Editing a minibinder against a DinB family protein

The target is a DinB family protein from Bacteroidota: MKQLTTPIASLLSQILQLLEQLTDKEYSNKIALLSDATIGQHIRHIIEFYLELNTGYASGIINYDKRKRDHSIEVDRTCAINKLQQLIAELEKENISLILETDYSTIDSTAELIKTDYMRELAYNLEHTVHHMALIRVGIYMFNRLELPKDFGVAISTIKYRSTCAQ

The starting binder: MKLTKREQEFMEALEIALDVLEEIEAEMSDRAFGDSDDDFDFSLATIRRIQKSISAELDYLRRKQQ

Here is the predicted structure of the unmutated complex.
Amino acid sequence: MKQLTTPIASLLSQILQLLEQLTDKEYSNKIALLSDATIGQHIRHIIEFYLELNTGYASGIINYDKRKRDHSIEVDRTCAINKLQQLIAELEKENISLILETDYSTIDSTAELIKTDYMRELAYNLEHTVHHMALIRVGIYMFNRLELPKDFGVAISTIKYRSTCAQ
Amino acid sequence: MKLTKREQEFMEALEIALDVLEEIEAEMSDRAFGDSDDDFDFSLATIRRIQKSISAELDYLRRKQQ
């Protein structure tokens, strides 16, 4: 479990530090290089996927397409900060079996059901987080005011030294 | 001409972003996620517009570097 939750907590903490340094204007500013996306929109997308995973942990079923949308996350930095703190605090859970439901392939009630588990969904969300942080980094550069750490958006590996050091 | 340290870092960030956009495009095809305009789900059209914009900025920086 720690091999996934430690790097996720590190990435979410990097986002927290960024949010503390941004202005409200920067958070909601449209970035032309990113097709007018805002930093806030990328942050909302990250947060809502983890929130859907938490809801699905309780119910047994995850559907990221049907995730609850809360647009206050993309315009209110304090809202985003509070959600991230809650997510970090709740990361450590027992690994349980879950069902991933997808609606994309049907126009009726015959949704695809895929067997998964909490750890697999954490691994998916880790990569999802890294993807959005790479785009956020481009957006922050456009503001020409903030300096990001070199490791921004780089997952901290819980390195298994025995296999790396042997080489 | 020589790029500034900040421009070199930006160029690296743009290169990584292009790689990431290819991975997101493949993920949309594999997991069949919905493409909702209101929810910022990265439509294929949006991804391709971003790729084009980033490629143009990289071309500019690479020419300036020469």
């Amino acid at each position: 479990m720690k091999q996934l939750t430690t790097p996720i907590a590190s990435l979410l903490s990097q986002i927290l530090q960024l949010l503390e340094q941004l202005t409200d204007k920067e958070y909601s500013n449209k970035i032309a290089l990113l097709s007018d996306a805002t930093i806030g929109q990328h942050i909302r997308h990250i947060i809502e996927f983890y929130l859907e995973l938490n809801t699905g942990y309780a119910s047994g079923i995850i559907n990221y397409d049907k995730r609850k949308r809360d647009h206050s996350i993309e315009v209110d930095r304090t809202c985003a900060i509070n959600k991230l703190q809650q997510l970090i605090a709740e990361l450590e859970k027992e690994n349980i079996s879950l069902i991933l439901e997808t609606d994309y392939s049907t126009i009726d009630s015959t949704a695809e059901l895929i067997k998964t588990d909490y750890m697999r969904e954490l691994a998916y969300n880790l990569e999802h987080t890294v993807h959005h942080m790479a785009l956020i980094r481009v957006g922050i550069y456009m503001f020409n005011r903030l300096e990001l750490p070199k490791d921004f958006g780089v997952a901290i590996s819980t390195i298994k030294y025995r296999s790396t050091c042997a080489q | 001409m020589k790029l500034t340290k900040r421009e070199q870092e930006f160029m690296e960030a743009l290169e990584i972003a292009l790689d990431v956009l290819e991975e997101i495009e493949a993920e949309m095809s594999d997991r069949a996620f919905g493409d909702s305009d209101d929810d910022f789900d990265f439509s294929l059209a949006t991804i391709r517009r971003i790729q084009k914009s980033i490629s143009a900025e990289l071309d500019y920086l690479r020419r300036k570097q020469q």

All structures and binding effects described here are predicted by computation, and none is measured.

1. What is the outcome of V20S, D37Q and E57R for complex formation with the target? Prediction: complex formation is favoured. In the binder's first helix, Val20 rests against the target's His131 and Ala134. Ser20 gives up Ala134 but hydrogen-bonds to His131, plausibly a better match for that polar ring. Loop position 37 has no lasting contact either way, and position 57, in the second helix, only grazes the target. The binder's Ser53 also gains a hydrogen bond, so the credit cannot be pinned on one edit. This design becomes the template, the base for further edits.

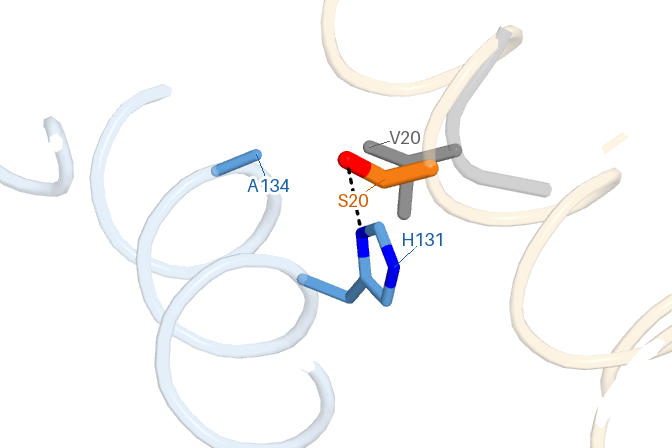
V20S beside the target's His131 and Ala134, with the old side chain gray, the new one orange and target residues blue. Each close-up shows one of several predicted models, with close polar atoms joined by dashes; the text counts only contacts that most of the models share.

2. What do I50P and S53V do to binding? Prediction: they weaken it greatly. Both sit in the second helix, facing the target's Leu33 to Ser35. Pro50 still touches Leu34, but proline lacks a backbone NH and may strain the helix. Val53 has no hydroxyl and loses serine's hydrogen bond to the backbone of Leu33. The template stays.

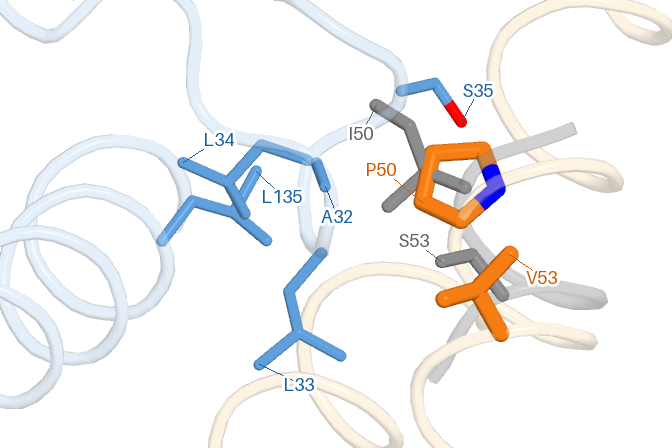
I50P and S53V with the target's Leu33, Leu34 and Ser35.

3. Is the binder worse than the template after F10L, F33Q and I50L? Prediction: yes, it binds worse. In the first helix, Leu10 keeps the target's Tyr141 and Met142 but, unlike phenylalanine, misses Leu33. In the loop, Gln33 trades aromatic packing on the target's Tyr64 and Tyr124 for a hydrogen bond to Tyr124. Leu50 keeps the contact with Leu34. Packing thins overall, though no single edit can be blamed. All three are dropped.

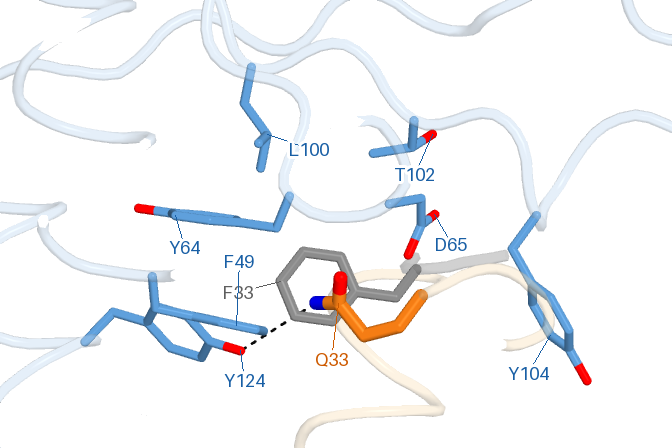
F33Q among the target's Phe49, Tyr64 and Tyr124.

4. Is the interaction likely to be reinforced by R6Q and F10K? Prediction: no, it is likely undermined. Early in the first helix, Gln6 keeps arginine's hydrogen bond to the target's Asn144 but loses the one to the Tyr141 backbone. Lys10 bonds to Asn144 while leaving Leu33 and Met142, a greasy patch that probably suits a charged side chain poorly. Neither edit is kept.

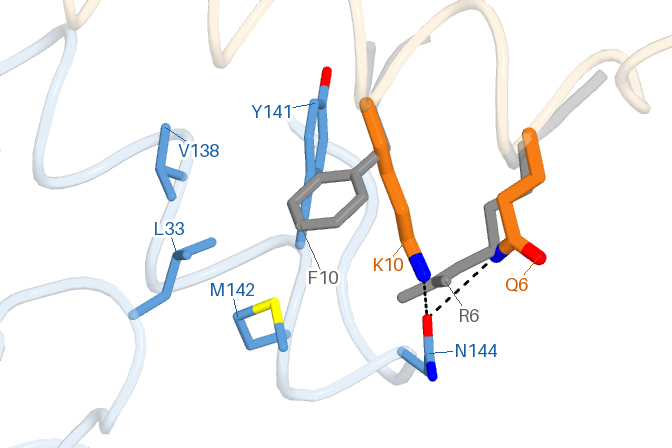
R6Q and F10K near the target's Leu33, Tyr141, Met142 and Asn144.

5. How is binding affected by E23I, D38M and R57I? Prediction: negatively. Ile23 lies against the target's His131 as glutamate does, Met38 in the loop finds no stable partner, and Ile57 settles on Leu33. These contacts explain little. The cost may arise elsewhere, since the binder's Arg31 loses its salt bridge to Glu121 and its packing on Tyr124. The template stands.

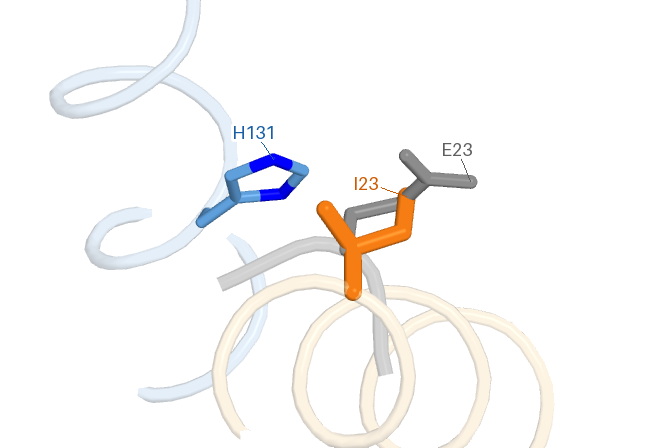
E23I next to the target's His131.

6. In which direction do L14I, S20T and S53R shift affinity? Prediction: downward. Ile14, in the first helix, retains leucine's contact with the target's Val138. Arg53 swaps the backbone bond to Leu33 for one to Ala32 and pairs with Asp36. Thr20 adds packing on Ala134 but loses the His131 hydrogen bond, which may help explain why a new salt bridge is not enough. The edits are set aside.

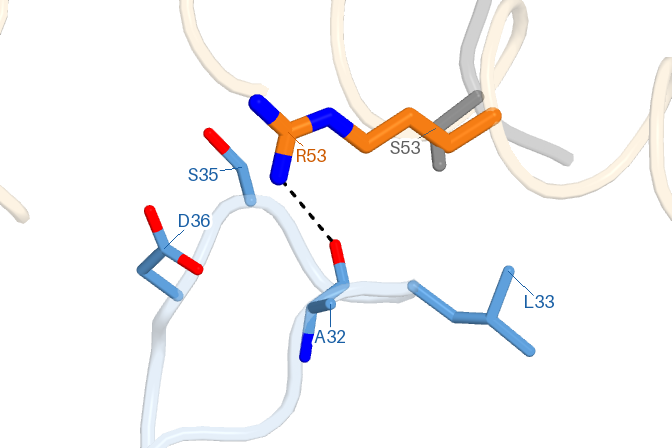
S53R with the target's Ala32, Leu33 and Asp36.

7. What outcome do F10I, L21W and E27K have for complex formation? Prediction: it is strongly disfavoured. All lie in the first helix. Ile10 loses the target's Leu33. Lys27 removes a like-charge pairing with Glu127 but gives up packing on Tyr124. Trp21 spreads from Leu135 onto His131, and the binder shifts on the target, perhaps to accommodate that large ring. The template is unchanged.

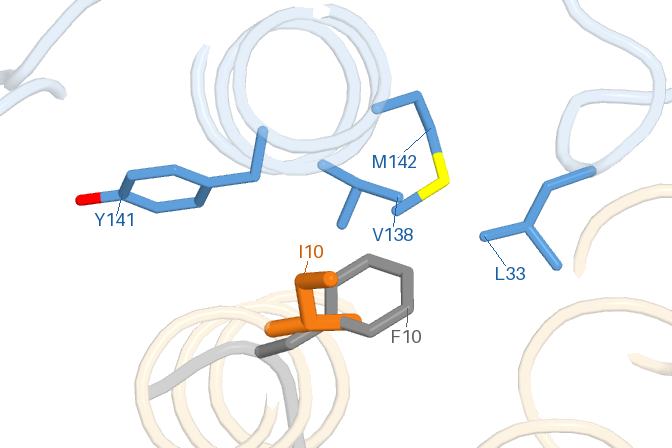
F10I near the target's Leu33, Tyr141 and Met142.

8. What do R31L, F33Y and I50E do to binding? Prediction: they weaken it. At the end of the first helix, Leu31 cannot make arginine's salt bridge to the target's Glu121 and moves from Tyr124 to Tyr104. Tyr33 leaves Tyr64 and Tyr124, merely brushing Asp65. Glu50 brings a charge against hydrophobic Leu34. Any of these could contribute, and none is retained.

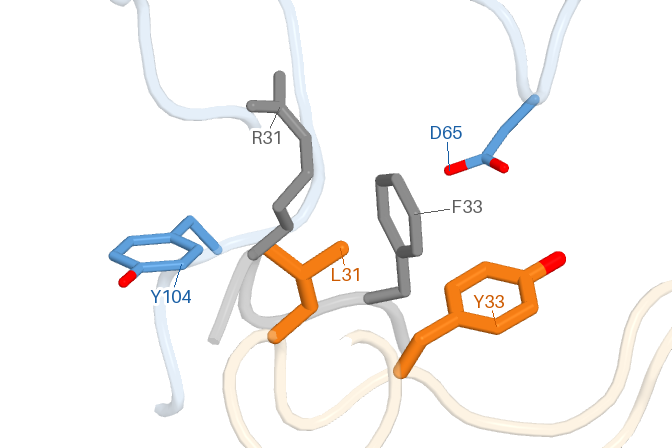
R31L and F33Y with the target's Asp65 and Tyr104, the old binder overlaid on the new pose.

9. Does the binder fall behind the template after L21Y and R31Y? Prediction: yes, it binds worse. Tyr21 loses leucine's hold on the target's Leu135, again suggesting that a large ring fits poorly here. Tyr31 packs against Phe49 and Tyr124 but forfeits the Glu121 salt bridge, and the binder's Ser20 loses its bond to His131. The template remains.

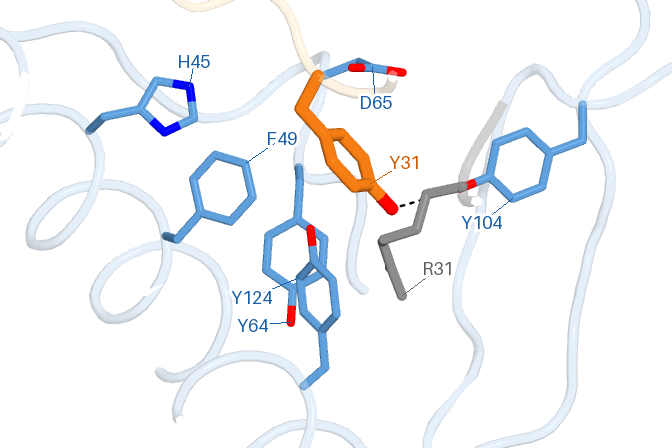
R31Y near the target's Phe49 and Tyr124, with the old binder superimposed on the new pose.

10. Are A13G and L14I likely to reinforce the interaction? Prediction: no, they likely undermine it. In the first helix, Ala13 sets its methyl group against the target's Arg137 and Tyr141. Glycine loses both contacts and also tends to loosen helices. Ile14 still meets Val138, so glycine is the easier suspect, although neither edit is tried alone. Both are discarded.

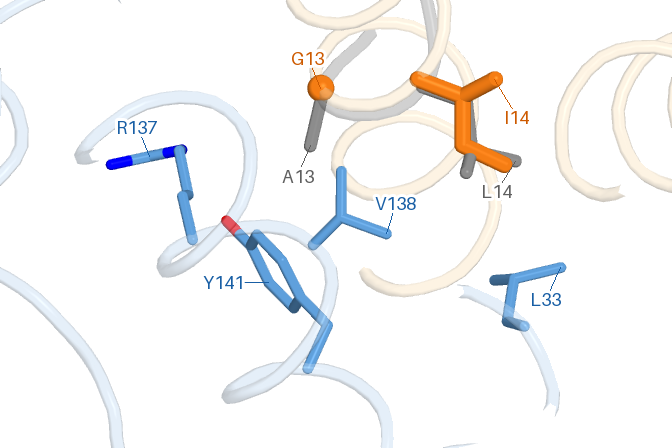
A13G and L14I facing the target's Arg137, Val138 and Tyr141.

11. How do R6Q, R31Y and S53Y affect binding? Prediction: negatively. Gln6 again loses the bond to the target's Tyr141 backbone. Tyr31 abandons Glu121 and Tyr124, only skimming Thr102 and Asp103. Tyr53 lies on Leu33 and Ser35 without serine's backbone bond. Three polar links disappear, and the rings apparently do not compensate. The template holds.

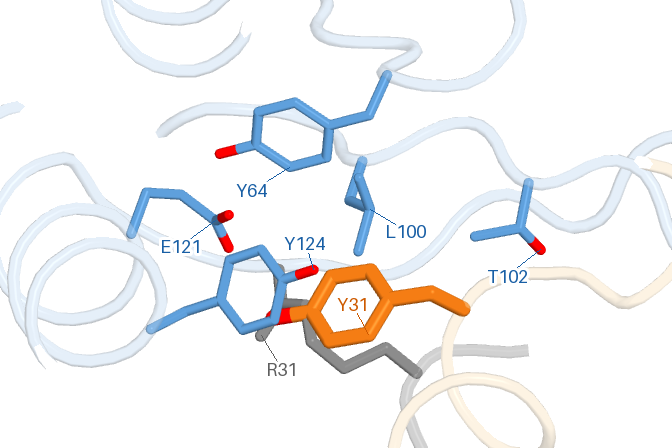
R31Y with the target's Thr102, Glu121 and Tyr124.

12. Which way do R6N, A13Q and I50A move affinity? Prediction: it likely drops. Asn6, probably too short, loses both of arginine's hydrogen bonds and hardly reaches the target's Tyr141. Gln13 keeps Arg137 but also leaves Tyr141, while Ala50 offers Leu34 less hydrophobic surface. The looser hold around Tyr141 is one plausible cause. Nothing is carried forward.

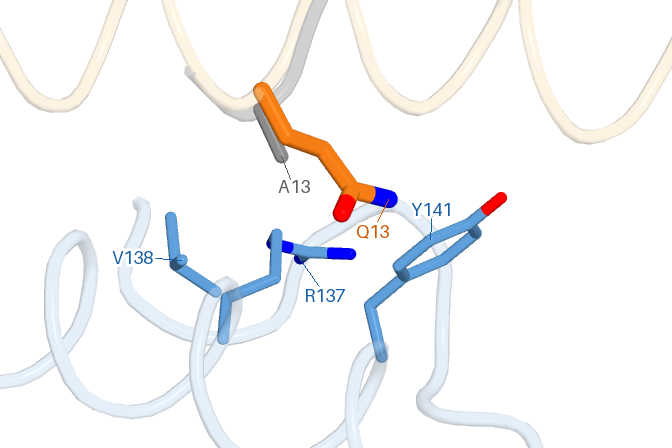
A13Q beside the target's Arg137, Val138 and Tyr141.

13. What follows for complex formation from L14Q, S20Y and I54V? Prediction: it is strongly disfavoured. Gln14 puts a polar amide on the target's hydrophobic Val138. Tyr20 covers Val130, His131 and Ala134 but loses serine's hydrogen bond. In the second helix, the shorter Val54 nearly lets go of Leu33. Broader contact evidently need not mean better-matched chemistry. The template stays.

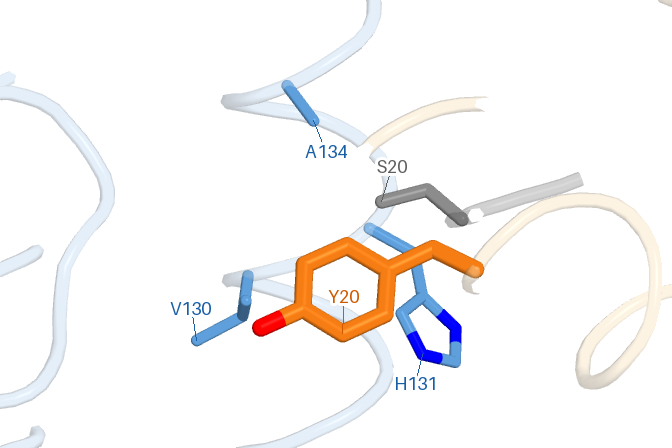
S20Y against the target's Val130, His131 and Ala134.

14. What do A13M, A32G and F33Q do to binding? Prediction: they strengthen it. Met13 keeps the target's Arg137 and Tyr141 and extends its flexible, nonpolar chain to Val138. Gly32, like alanine, only brushes the target but may free the loop. Gln33 keeps Tyr64 and exchanges Tyr124 for Asp65. F33Q also appears in design 3, with the opposite predicted result, so its companions seem to matter. This design is the new template.

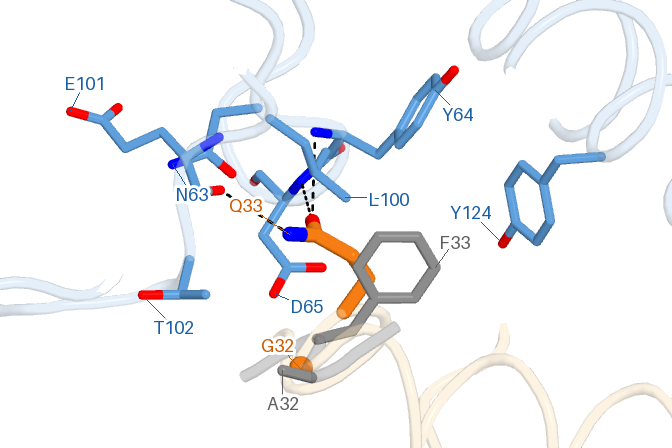
A32G and F33Q near the target's Tyr64, Asp65 and Tyr124.

15. Is this a worse binder than the new template after L14H, E27D and G34D? Prediction: yes, much worse. His14 touches the target's Val138 and now Leu33, placing a polar ring among hydrophobic groups. Asp27 still meets Tyr124. In the loop, Asp34 loses glycine's backbone hydrogen bond to the target's Asp65, possibly because the two acids repel. The edits are dropped.

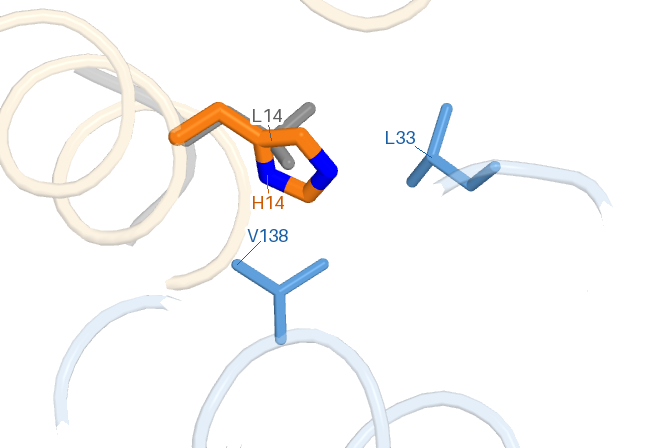
L14H with the target's Leu33 and Val138.

16. Is the interaction likely to be reinforced by S20T and F42H? Prediction: no, it is likely undermined. Thr20 again lacks the bond to the target's His131. The loop's Phe42 nestles among the target's Ala37, Gln41, His42, His45 and His132, whereas histidine in its place keeps only His45. The binder's Asp41 also loses salt bridges to Arg44 and Arg67, suggesting that the phenyl ring steadies the loop. The template stands.

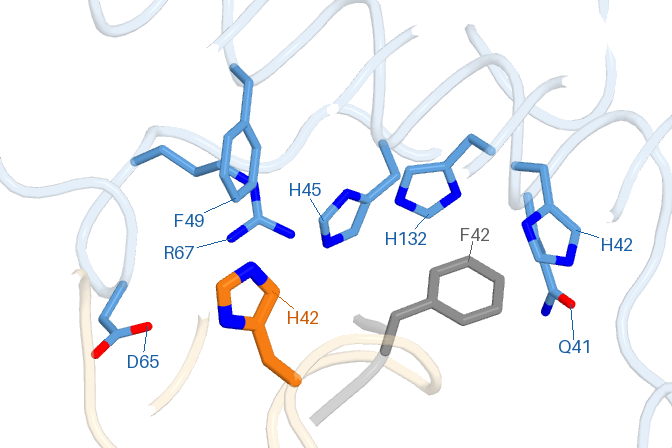
F42H among the target's Gln41, His42, His45 and His132.

17. How is binding affected by E9L and G34T? Prediction: positively. Position 9, in the first helix, makes no lasting contact before or after. Thr34 keeps the backbone bond to the target's Asp65 and adds a second hydrogen bond, as suits a hydroxyl facing a carboxylate. The binder's Asp35 gains a salt bridge to Arg67, and its Asp38 a bond to His71. The contacts point to threonine, though Leu9 could help by stabilising its helix. Both enter the template.

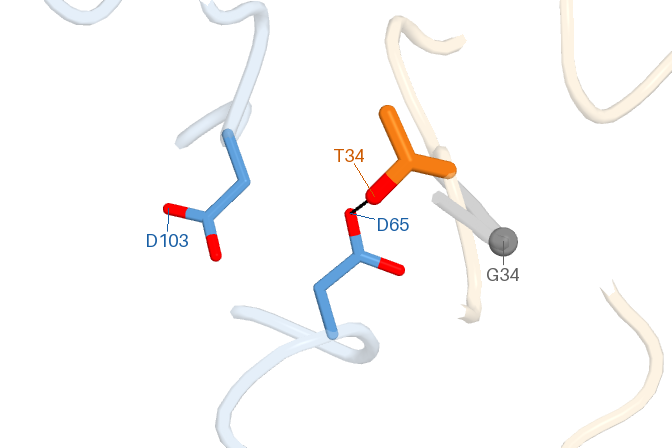
G34T beside the target's Asp65 and Asp103.

18. In which direction do Q33A, D35E and F40R shift affinity? Prediction: downward. Ala33 loses glutamine's packing on the target's Tyr64 and the hydrogen bond it makes to Tyr124 in this template. Glu35, just one carbon longer than aspartate, loses links to His45, Asp65 and Arg67. Further along the loop, Arg40 leaves Gln41, keeps His71 and gains bonds to Arg44 and Glu74, apparently too little to replace that network. The template is retained.

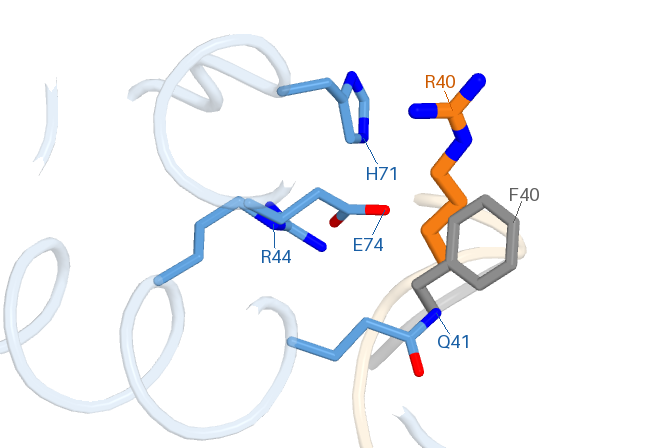
F40R with the target's Gln41, Arg44, His71 and Glu74.

19. What is the outcome of R6F and F10L for complex formation? Prediction: it is essentially unaffected. Phe6 loses arginine's side-chain hydrogen bonds but still packs on the target's Tyr141 and Asn144, and bonds to Tyr141 through its own backbone. Leu10 again misses Leu33, while the binder's Leu9 now reaches Tyr141. Gains and losses may cancel, and the template stays.

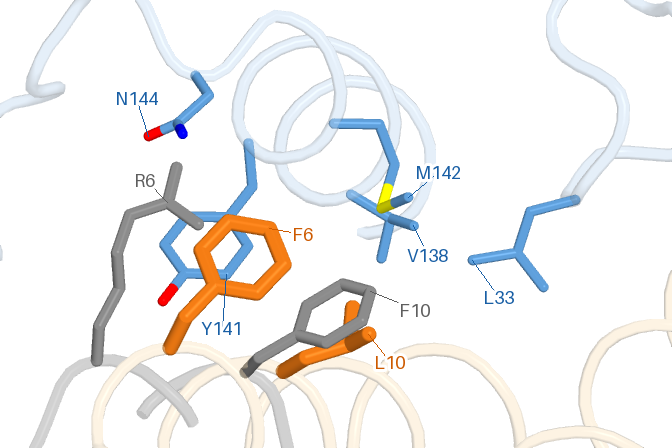
R6F and F10L near the target's Leu33, Tyr141, Met142 and Asn144.

The best design overall is design 17, carrying E9L, A13M, V20S, A32G, F33Q, G34T, D37Q and E57R. It is predicted to bind far better than the start, with a confidently modelled interface.

Its sequence: MKLTKREQLFMEMLEIALDSLEEIEAEMSDRGQTDSQDDFDFSLATIRRIQKSISARLDYLRRKQQ

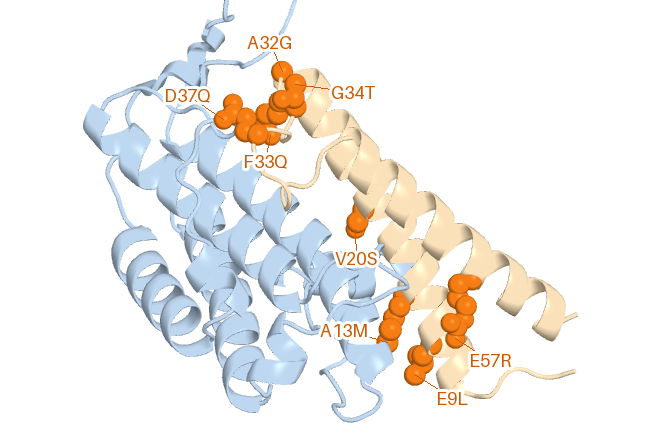
The final complex, with the target pale blue, the binder pale orange and side chains that differ from the start as orange spheres.

What does this target want from a binder? Since edits always come in groups, each preference is an inference. Along the first helix, the predictions favour a large side chain at 6 and nonpolar ones at 10, 13, 14 and 21, covering the target's Leu135, Val138, Tyr141 and Met142. They favour a small hydrogen-bonding Ser20 at His131, and Arg31 opposite Glu121.

In the loop, they favour the binder's polar Gln33, Thr34 and Asp35 around the target's Tyr64, Asp65 and Arg67, with Phe42 set among the target's histidines. In the second helix, they favour Ile50, Ser53 and Ile54 against the target's Leu33 and Leu34, combining hydrophobic packing with a hydrogen bond to the backbone.

The predictions argue against binder designs with short polar residues at 6, glycine at 13, polar groups at 14, large rings at 20 or 21, an acid at 34, histidine at 42 or proline at 50.